Q: The target is a BspA family leucine-rich repeat surface protein from Prevotellaceae.

Its sequence is: CSALTKLDVTNFDTRNVTNIGYMFYCCSALTKLDLTNFDTRNVTDMSGMFVGCSALTMLDVTNFDTRNVTDMKLMFYGCSSLTELDLRSFDTSNVIYMDLMFVNCSSLTELDLTNFDTKNVTGMYGMFINCSSLTELDLTSFDTRNVSKMDEMFRNCSSLTELDLTSFDTRNVTEIDDMFSGCSSLTTLHCNDERIRQAYKMSGR

The starting minibinder is: MKERLEELKQATLAVIVYAFNNPYKSHSLRKKLVRLDDEVDDSISDVEGGKEVSEDDYDYMADQLEELINE

Modelled complex:
Amino acid sequence: CSALTKLDVTNFDTRNVTNIGYMFYCCSALTKLDLTNFDTRNVTDMSGMFVGCSALTMLDVTNFDTRNVTDMKLMFYGCSSLTELDLRSFDTSNVIYMDLMFVNCSSLTELDLTNFDTKNVTGMYGMFINCSSLTELDLTSFDTRNVSKMDEMFRNCSSLTELDLTSFDTRNVTEIDDMFSGCSSLTTLHCNDERIRQAYKMSGR
Amino acid sequence: MKERLEELKQATLAVIVYAFNNPYKSHSLRKKLVRLDDEVDDSISDVEGGKEVSEDDYDYMADQLEELINE
Repeated sequence: CSALTKLDVTNFDTRNVTNIGYMFYCCSALTKLDLTNFDTRNVTDMSGMFVGCSALTMLDVTNFDTRNVTDMKLMFYGCSSLTELDLRSFDTSNVIYMDLMFVNCSSLTELDLTNFDTKNVTGMYGMFINCSSLTELDLTSFDTRNVSKMDEMFRNCSSLTELDLTSFDTRNVTEIDDMFSGCSSLTTLHCNDERIRQAYKMSGR
Repeated sequence: MKERLEELKQATLAVIVYAFNNPYKSHSLRKKLVRLDDEVDDSISDVEGGKEVSEDDYDYMADQLEELINE
């Protein structure tokens, strides 16, 4: 799919599809994608759907019904040209995996995740690696009680100056290394959890 | 050189996808692959900025990917 610059999916009937993981994987030349005809009501797996879509400058997923989705790992990995991404229509209440979800979304200057329900999430490894243009990120809605992997979560978020992680709890976390590696502008962390505070103090920011 | 690095990028992404869908691949391996992907991206940026990426630099990254595939 890497040479394809345009793709017309308006005739795809997705009403009975449960797995659209990696559907546009490696579409690195694709600059536009019209998904208005996608019916995702029965989808449970959206993992890696847009991995490597590095030329997309716009992506409208506001028509997606995500209520049955359990797997969103790598969903936007490498969408490095997106300047905005509206996920306010997403229902994440059944999502278990968010590992690497926004790796290399390096042109996003903002990302509104305040509607995310993360109560059931177990994987947050590398969720925001190289989101290097984000200046703020509101994670106060995140519930991390079931998270087991949190390592590298903010690696190279080099433009963040302040981060409020007071909602974070590491009671089930087994992987926590390098959460703040490369957060060279991060001078203010709000956090009650001692393991996260220690990771911040020990980072070579 | 740029075309070769882009091919290596695609191969690296393919192995990342494989490793994250294979429950027998360790978290340590998965992390090494993501770090290698960073190195490949840095090299592509270097070439786009007019910096030279040597054959030795390319070979190191390609050898790392091959090693990680077999882990």

A: All structures and outcomes discussed here are computational predictions, not laboratory measurements.

Q: What do the binder mutations Asn21→Phe and Asp41→Glu do?

A: Predicted affinity falls, so the starting design remains the parent sequence. On helix 1, Phe21 rests against target Tyr22, as asparagine does. On helix 2, Glu41 only grazes target Asn104, losing the hydrogen bond that aspartate makes. Either mutation could be responsible.

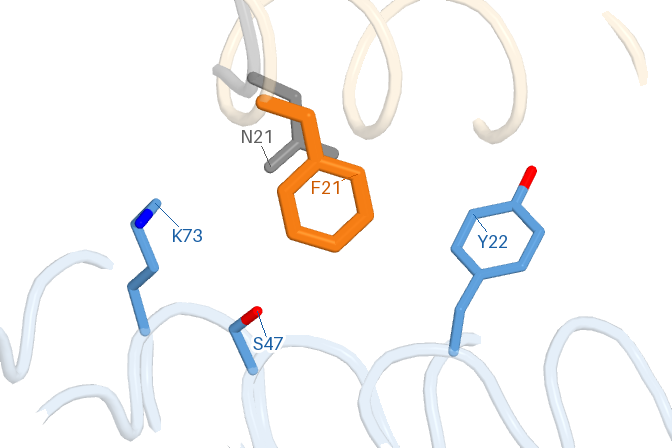
Asn21→Phe is shown near target Tyr22, Ser47 and Lys73, with the old side chain gray, the new one orange and target residues blue. Here and below, any dashes link polar atoms that lie close in one sampled model; the description keeps to bonds found in a majority of the models.

Q: How about Val17→Gly, Lys31→Ala, Arg35→Tyr and Asp41→Glu?

A: This variant is predicted to be very harmful and is dropped. It cannot be placed reliably on the target, so only the old contacts offer clues. In the parent sequence, Val17 lies against target Tyr22 and Tyr25, Lys31 forms a salt bridge with target Asp151, and Arg35 pairs with target Glu152 and Asp178. Removing both positive charges opposite this acidic patch is a plausible cause.

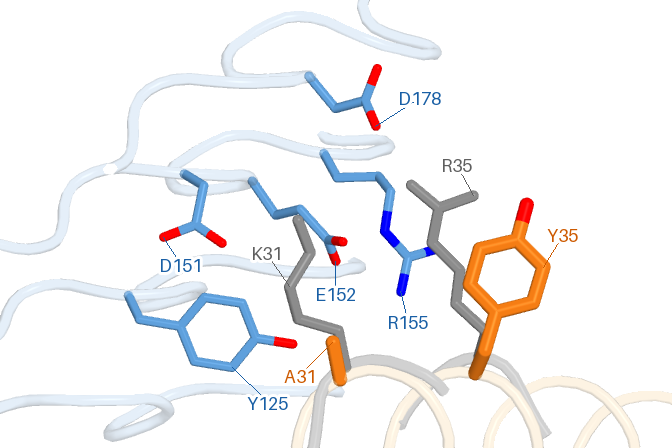
Arg35→Tyr and Lys31→Ala appear with target Tyr125, Asp151, Glu152, Arg155 and Asp178.

Q: And Leu13→Phe with Arg35→Asn?

A: Predicted binding is greatly reduced, and the parent sequence stays. Again, no dependable binding arrangement emerges. Phenylalanine adds bulk where Leu13 meets target Tyr77, while the short, neutral asparagine cannot reproduce the salt bridges of Arg35. Their effects cannot be separated.

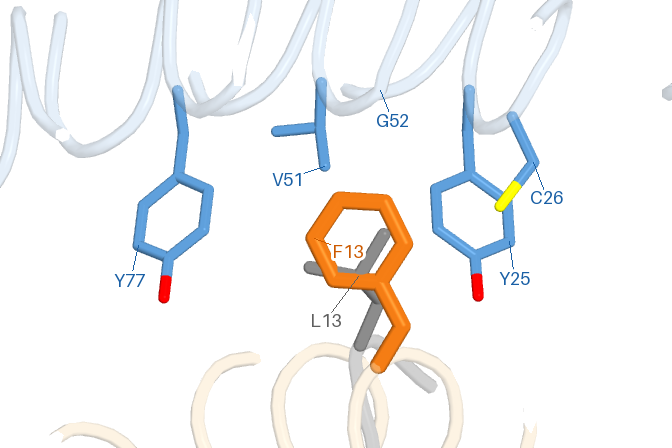
Leu13→Phe is shown among target Tyr25, Cys26, Val51, Gly52 and Tyr77.

Q: What comes of Phe20→Met and Asp41→Asn?

A: Predicted affinity rises, and this variant becomes the parent sequence. Met20 keeps phenylalanine's contacts with target Lys73, Leu74 and Leu100 but gives up target Tyr125. Next to it, binder Asn21 gains a hydrogen bond to target Lys73, perhaps because flexible methionine lets helix 1 settle differently. Asn41 only brushes target Asn104, so the former hydrogen bond there appears dispensable.

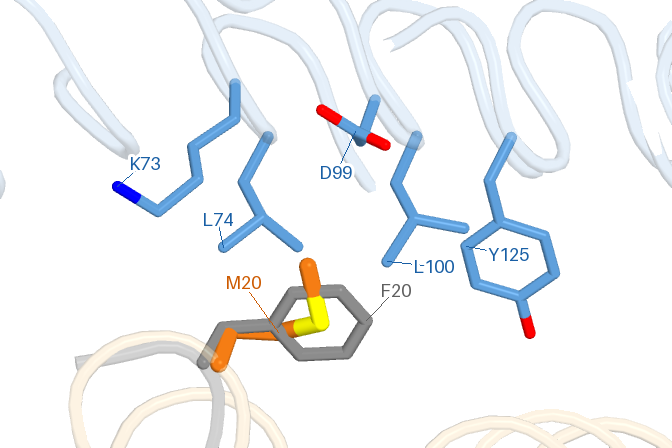
Phe20→Met is drawn with target Lys73, Leu74, Asp99, Leu100 and Tyr125.

Q: From there, what about Leu13→Gln, Arg35→Asn, Asp38→Glu and Asn41→Tyr?

A: The combination is predicted to be strongly deleterious and is not kept. Leu13 nestles against target Cys26, Val51 and Tyr77, whereas polar Gln13 retains only the tyrosine. Asn35 hydrogen-bonds to target Arg155 but loses arginine's salt bridges. Glu38 still pairs with target Arg155, though without aspartate's hydrogen bond to target Asn130, and Tyr41 finds no lasting partner. These losses seem to outweigh new contacts from binder Gln10 and Ala14 to target Tyr25.

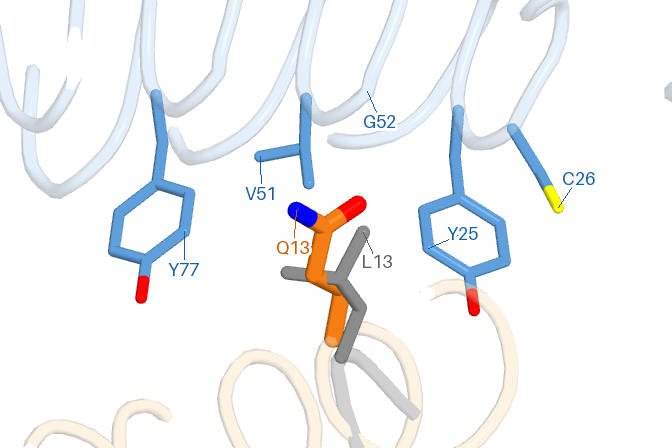
Leu13→Gln appears beside target Tyr25, Cys26, Val51, Gly52 and Tyr77.

Q: How do Ile16→Pro and Asn21→Gln fare?

A: Predicted affinity falls sharply, so neither carries forward. Gln21 still leans on target Tyr22 but lacks asparagine's hydrogen bonds to target Tyr22 and Lys73, and binder Gln10 loses contact with target Cys26. Ile16 only skims target Leu74 and Tyr77, and Pro16 has no stable contact. Proline may matter more for the fold, since it interrupts the backbone hydrogen bonding of a helix.

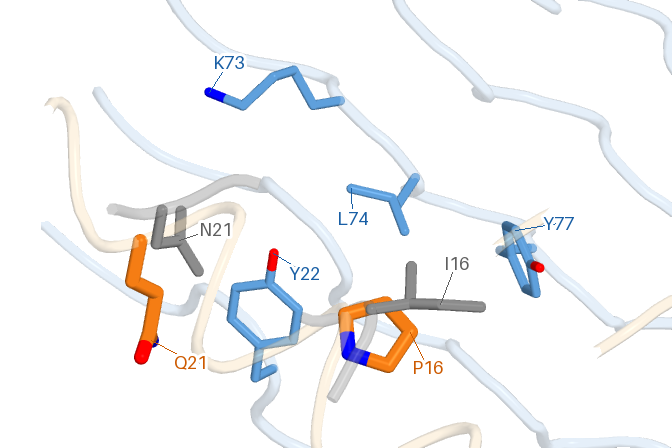
Asn21→Gln and Ile16→Pro are shown with target Tyr22, Lys73, Leu74 and Tyr77.

Q: What if Asn21→Gln comes with Gln10→Lys instead?

A: Predicted binding is essentially unchanged, and the parent sequence is retained. Gln21 again lacks asparagine's hydrogen bonds. Lys10 trades contact with target Cys26 for a hydrogen bond to target Ser2 and a backbone hydrogen bond with target Tyr25. This points to proline as the main problem in the previous variant, although Lys10 could be offsetting a cost from Gln21.

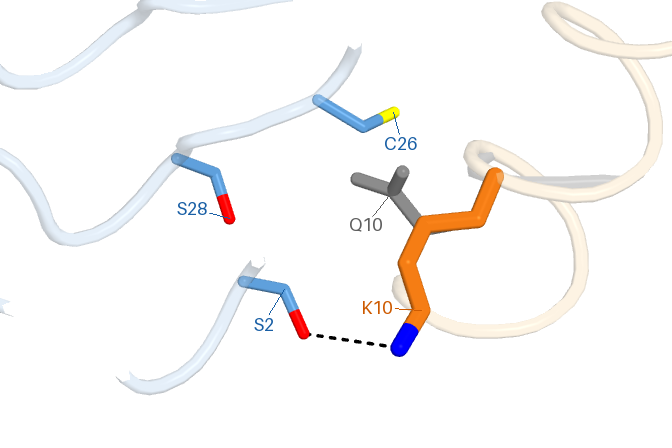
Gln10→Lys is drawn near target Ser2, Cys26 and Ser28.

Q: What happens with Asn21→Lys, His27→Tyr, Lys31→Glu and Arg35→Phe?

A: They are predicted to be very harmful together and are discarded. The variant's placement is uncertain. In the parent sequence, His27 sits among target Tyr125, Lys149, Asp151 and Glu175 and hydrogen-bonds to that aspartate. Tyrosine may fit poorly there, while Glu31 would bring negative charge toward the acidic patch just as Phe35 removes a positive one.

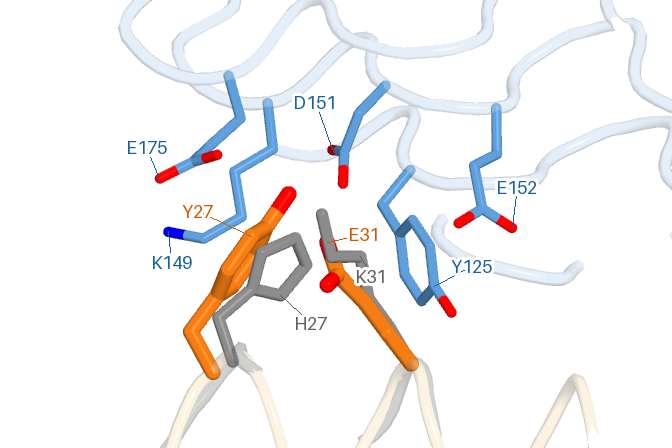
His27→Tyr and Lys31→Glu are overlaid on the parent sequence's pose, with target Tyr125, Lys149, Asp151, Glu152 and Glu175.

Q: And Gln10→Ser, Ile16→Tyr, Lys31→Met and Asn41→Gln?

A: Predicted binding is much reduced, leaving the parent sequence in place. Without a trustworthy complex, any explanation is tentative. Methionine might mimic the contact of Lys31 with target Tyr125, but it cannot form the salt bridge to target Asp151. Ser10 may also fall short of target Cys26, and Tyr16 adds bulk at the interface's edge.

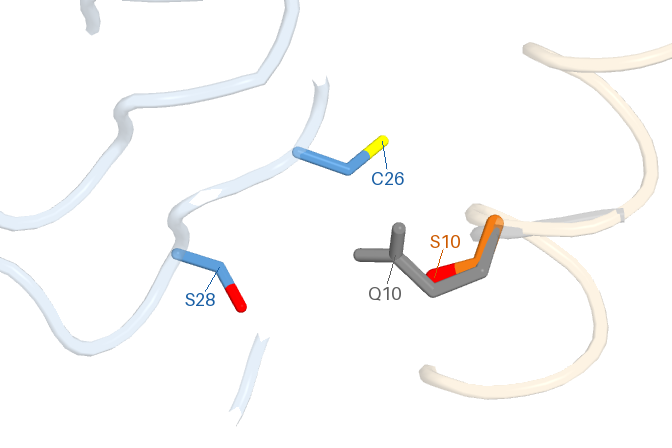
Gln10→Ser is superimposed on the parent sequence's pose, near target Cys26 and Ser28.

Q: What is the effect of Leu13→Met with His27→Met?

A: Predicted affinity falls steeply, and the pair is set aside. Met13 keeps target Tyr77 and reaches target Gly52, but leaves target Cys26 and Val51. Met27 retains target Tyr125 and Lys149 while losing target Asp151 and Glu175, including histidine's hydrogen bond. Binder Lys31 gains a salt bridge to target Glu175, and binder Met20 now touches target Tyr125, apparently without making up the difference.

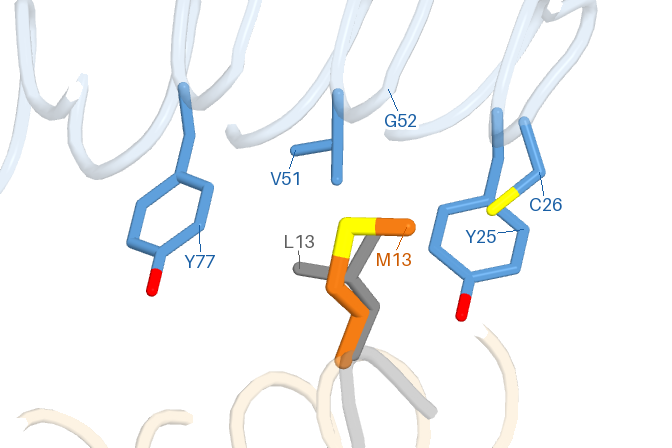
Leu13→Met is shown among target Tyr25, Cys26, Val51, Gly52 and Tyr77.

Q: How about Gln10→Val, Ala14→Gly, Val15→Ala and Val17→Gly?

A: This set is predicted to be beneficial, and all four mutations enter the parent sequence. Val10 keeps the contact with target Cys26 and adds both packing and a backbone hydrogen bond with target Tyr25. Gly14 preserves alanine's backbone hydrogen bond to that tyrosine, and position 15 stays off the interface. Gly17 gives up valine's packing and only grazes target Tyr22, against which binder Asn21 also stops packing. Smaller side chains may let helix 1 sit more comfortably by target Tyr25, but no single mutation can take the credit.

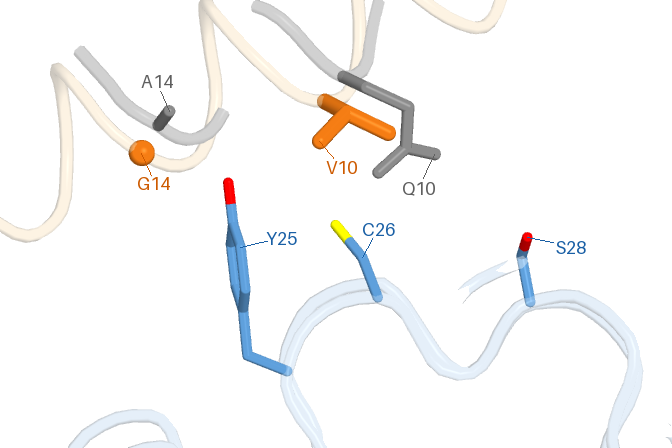
Gln10→Val and Ala14→Gly appear with target Tyr25, Cys26 and Ser28.

Q: What do Leu13→Phe, His27→Asn, Arg35→Tyr and Asn41→Ser do?

A: Predicted binding is greatly reduced, so the parent sequence stands. Phe13 adds target Tyr25 and Gly52 to leucine's contacts, but Asn27 holds only target Lys149. Tyr35 offers a hydrogen bond to target Glu152 in place of arginine's salt bridges. Ser41 remains marginal, and binder Asn21 loses its hydrogen bond to target Tyr22. Broader packing at position 13 does not seem to replace the lost polar interactions.

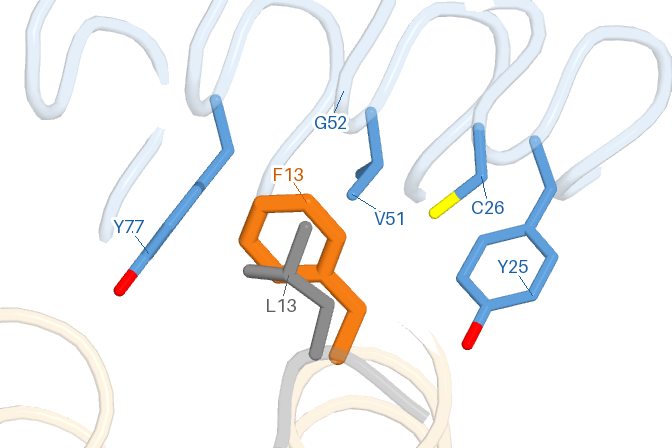
Leu13→Phe is drawn beside target Tyr25, Cys26, Val51, Gly52 and Tyr77.

Q: And Gly14→Ala, Ala15→Val, Gly17→Val and Lys51→Leu?

A: Predicted affinity falls, and the variant is not adopted. Val17 again lies against target Tyr22 and Tyr25, and Ala14 keeps the backbone hydrogen bond. Packing against target Tyr25 shifts from binder Val10 to binder Leu13. Binder position 15 and loop position 51 have no lasting target contact before or after. The result supports small residues at 14, 15 and 17 as a group, though Leu51 could contribute.

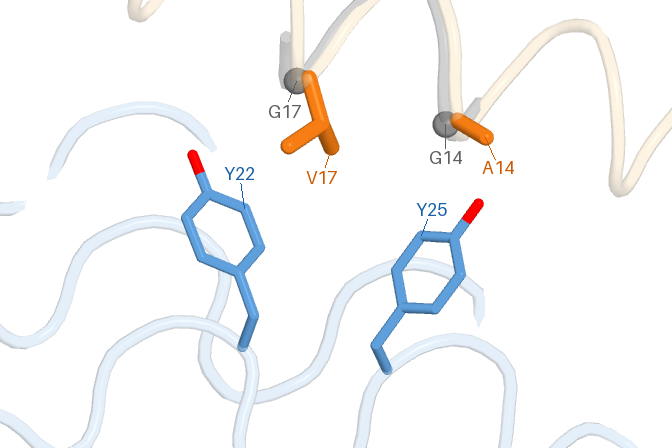
Gly17→Val and Gly14→Ala are shown with target Tyr22 and Tyr25.

Q: What about Ile16→Ala, His27→Asp, Val34→Ile and Asp38→Glu?

A: These are predicted to be highly deleterious together, and none is kept. Asp27 forms a salt bridge with target Lys149, but loses histidine's hydrogen bond and sits near target Glu175, which probably repels it. Glu38 again lacks the hydrogen bond to target Asn130, and Ala16 loses isoleucine's faint contacts. Ile34 touches target Tyr77 as well as target Leu100, but any benefit is hidden.

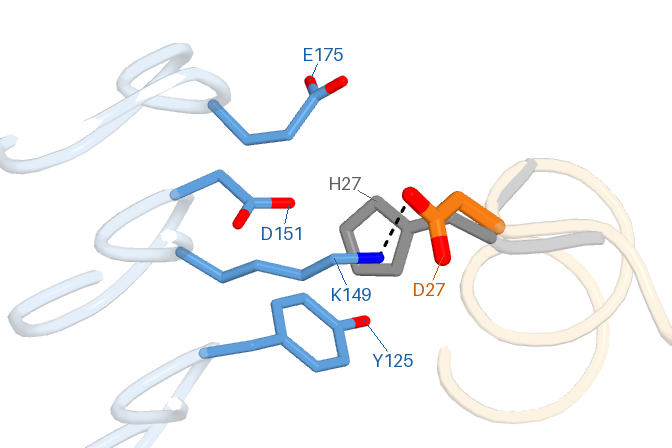
His27→Asp appears among target Tyr125, Lys149, Asp151 and Glu175.

Q: How do Val10→Ile, Leu13→Val, Lys31→Pro and Arg35→Glu fare?

A: Predicted affinity falls a long way, and the parent sequence holds. The new contacts cannot be assigned with confidence. Pro31 removes a salt bridge and may distort helix 2, while Glu35 would face target Glu152 and Asp178 with a like charge. Ile10 and Val13 could also disturb packing around target Cys26.

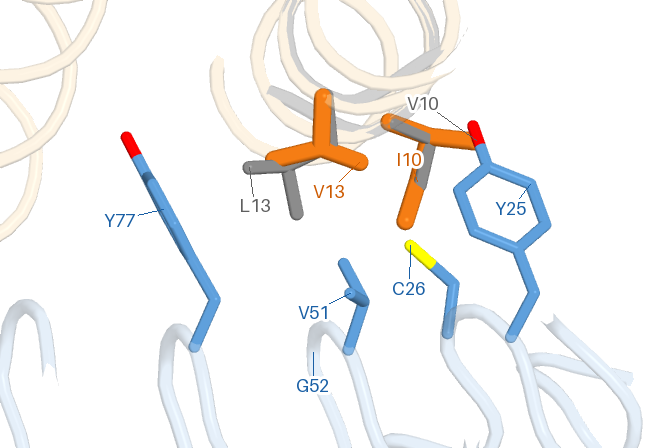
Val10→Ile and Leu13→Val are overlaid on the parent sequence's pose, with target Tyr25, Cys26, Val51, Gly52 and Tyr77.

Q: Which design is best overall?

A: It is the variant carrying Gln10→Val, Ala14→Gly, Val15→Ala, Val17→Gly, Phe20→Met and Asp41→Asn. Its predicted binding is greatly improved over the start, and its interface is modelled with confidence.

Its sequence is: MKERLEELKVATLGAIGYAMNNPYKSHSLRKKLVRLDDEVNDSISDVEGGKEVSEDDYDYMADQLEELINE

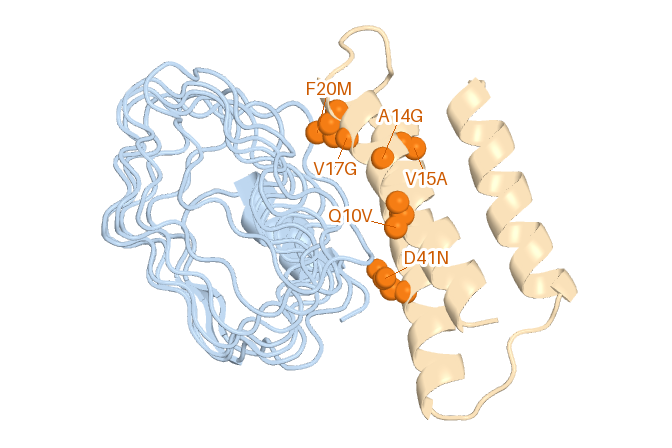
The whole final complex shows the target in pale blue and the binder in pale orange, with side chains that differ from the start as orange spheres.

Q: So what does this target want from a binder?

A: On helix 1, the predictions favor moderately sized hydrophobic side chains: Val10 against target Tyr25 and Cys26, Leu13 against target Cys26, Val51 and Tyr77, and Met20 against target Lys73, Leu74, Asp99 and Leu100. Small residues at 14, 15 and 17 are favored as a set. Binder Asn21 hydrogen-bonds to target Tyr22 and Lys73, though glutamine is tolerated alongside binder Lys10.

On helix 2, they favor matched charges and hydrogen bonds: His27 and positive Lys31 at target Asp151, positive Arg35 at target Glu152 and Asp178, and short, acidic Asp38 at target Asn130 and Arg155. Binder Val34 covers target Leu100, and binder Asp37, which is never varied, hydrogen-bonds to target Tyr77.

Because the mutations always come in groups, these preferences are inferences. The predictions argue against proline within the helices, against replacing binder Leu13, His27 or Asp38, and against removing or reversing the positive charges at binder positions 31 and 35.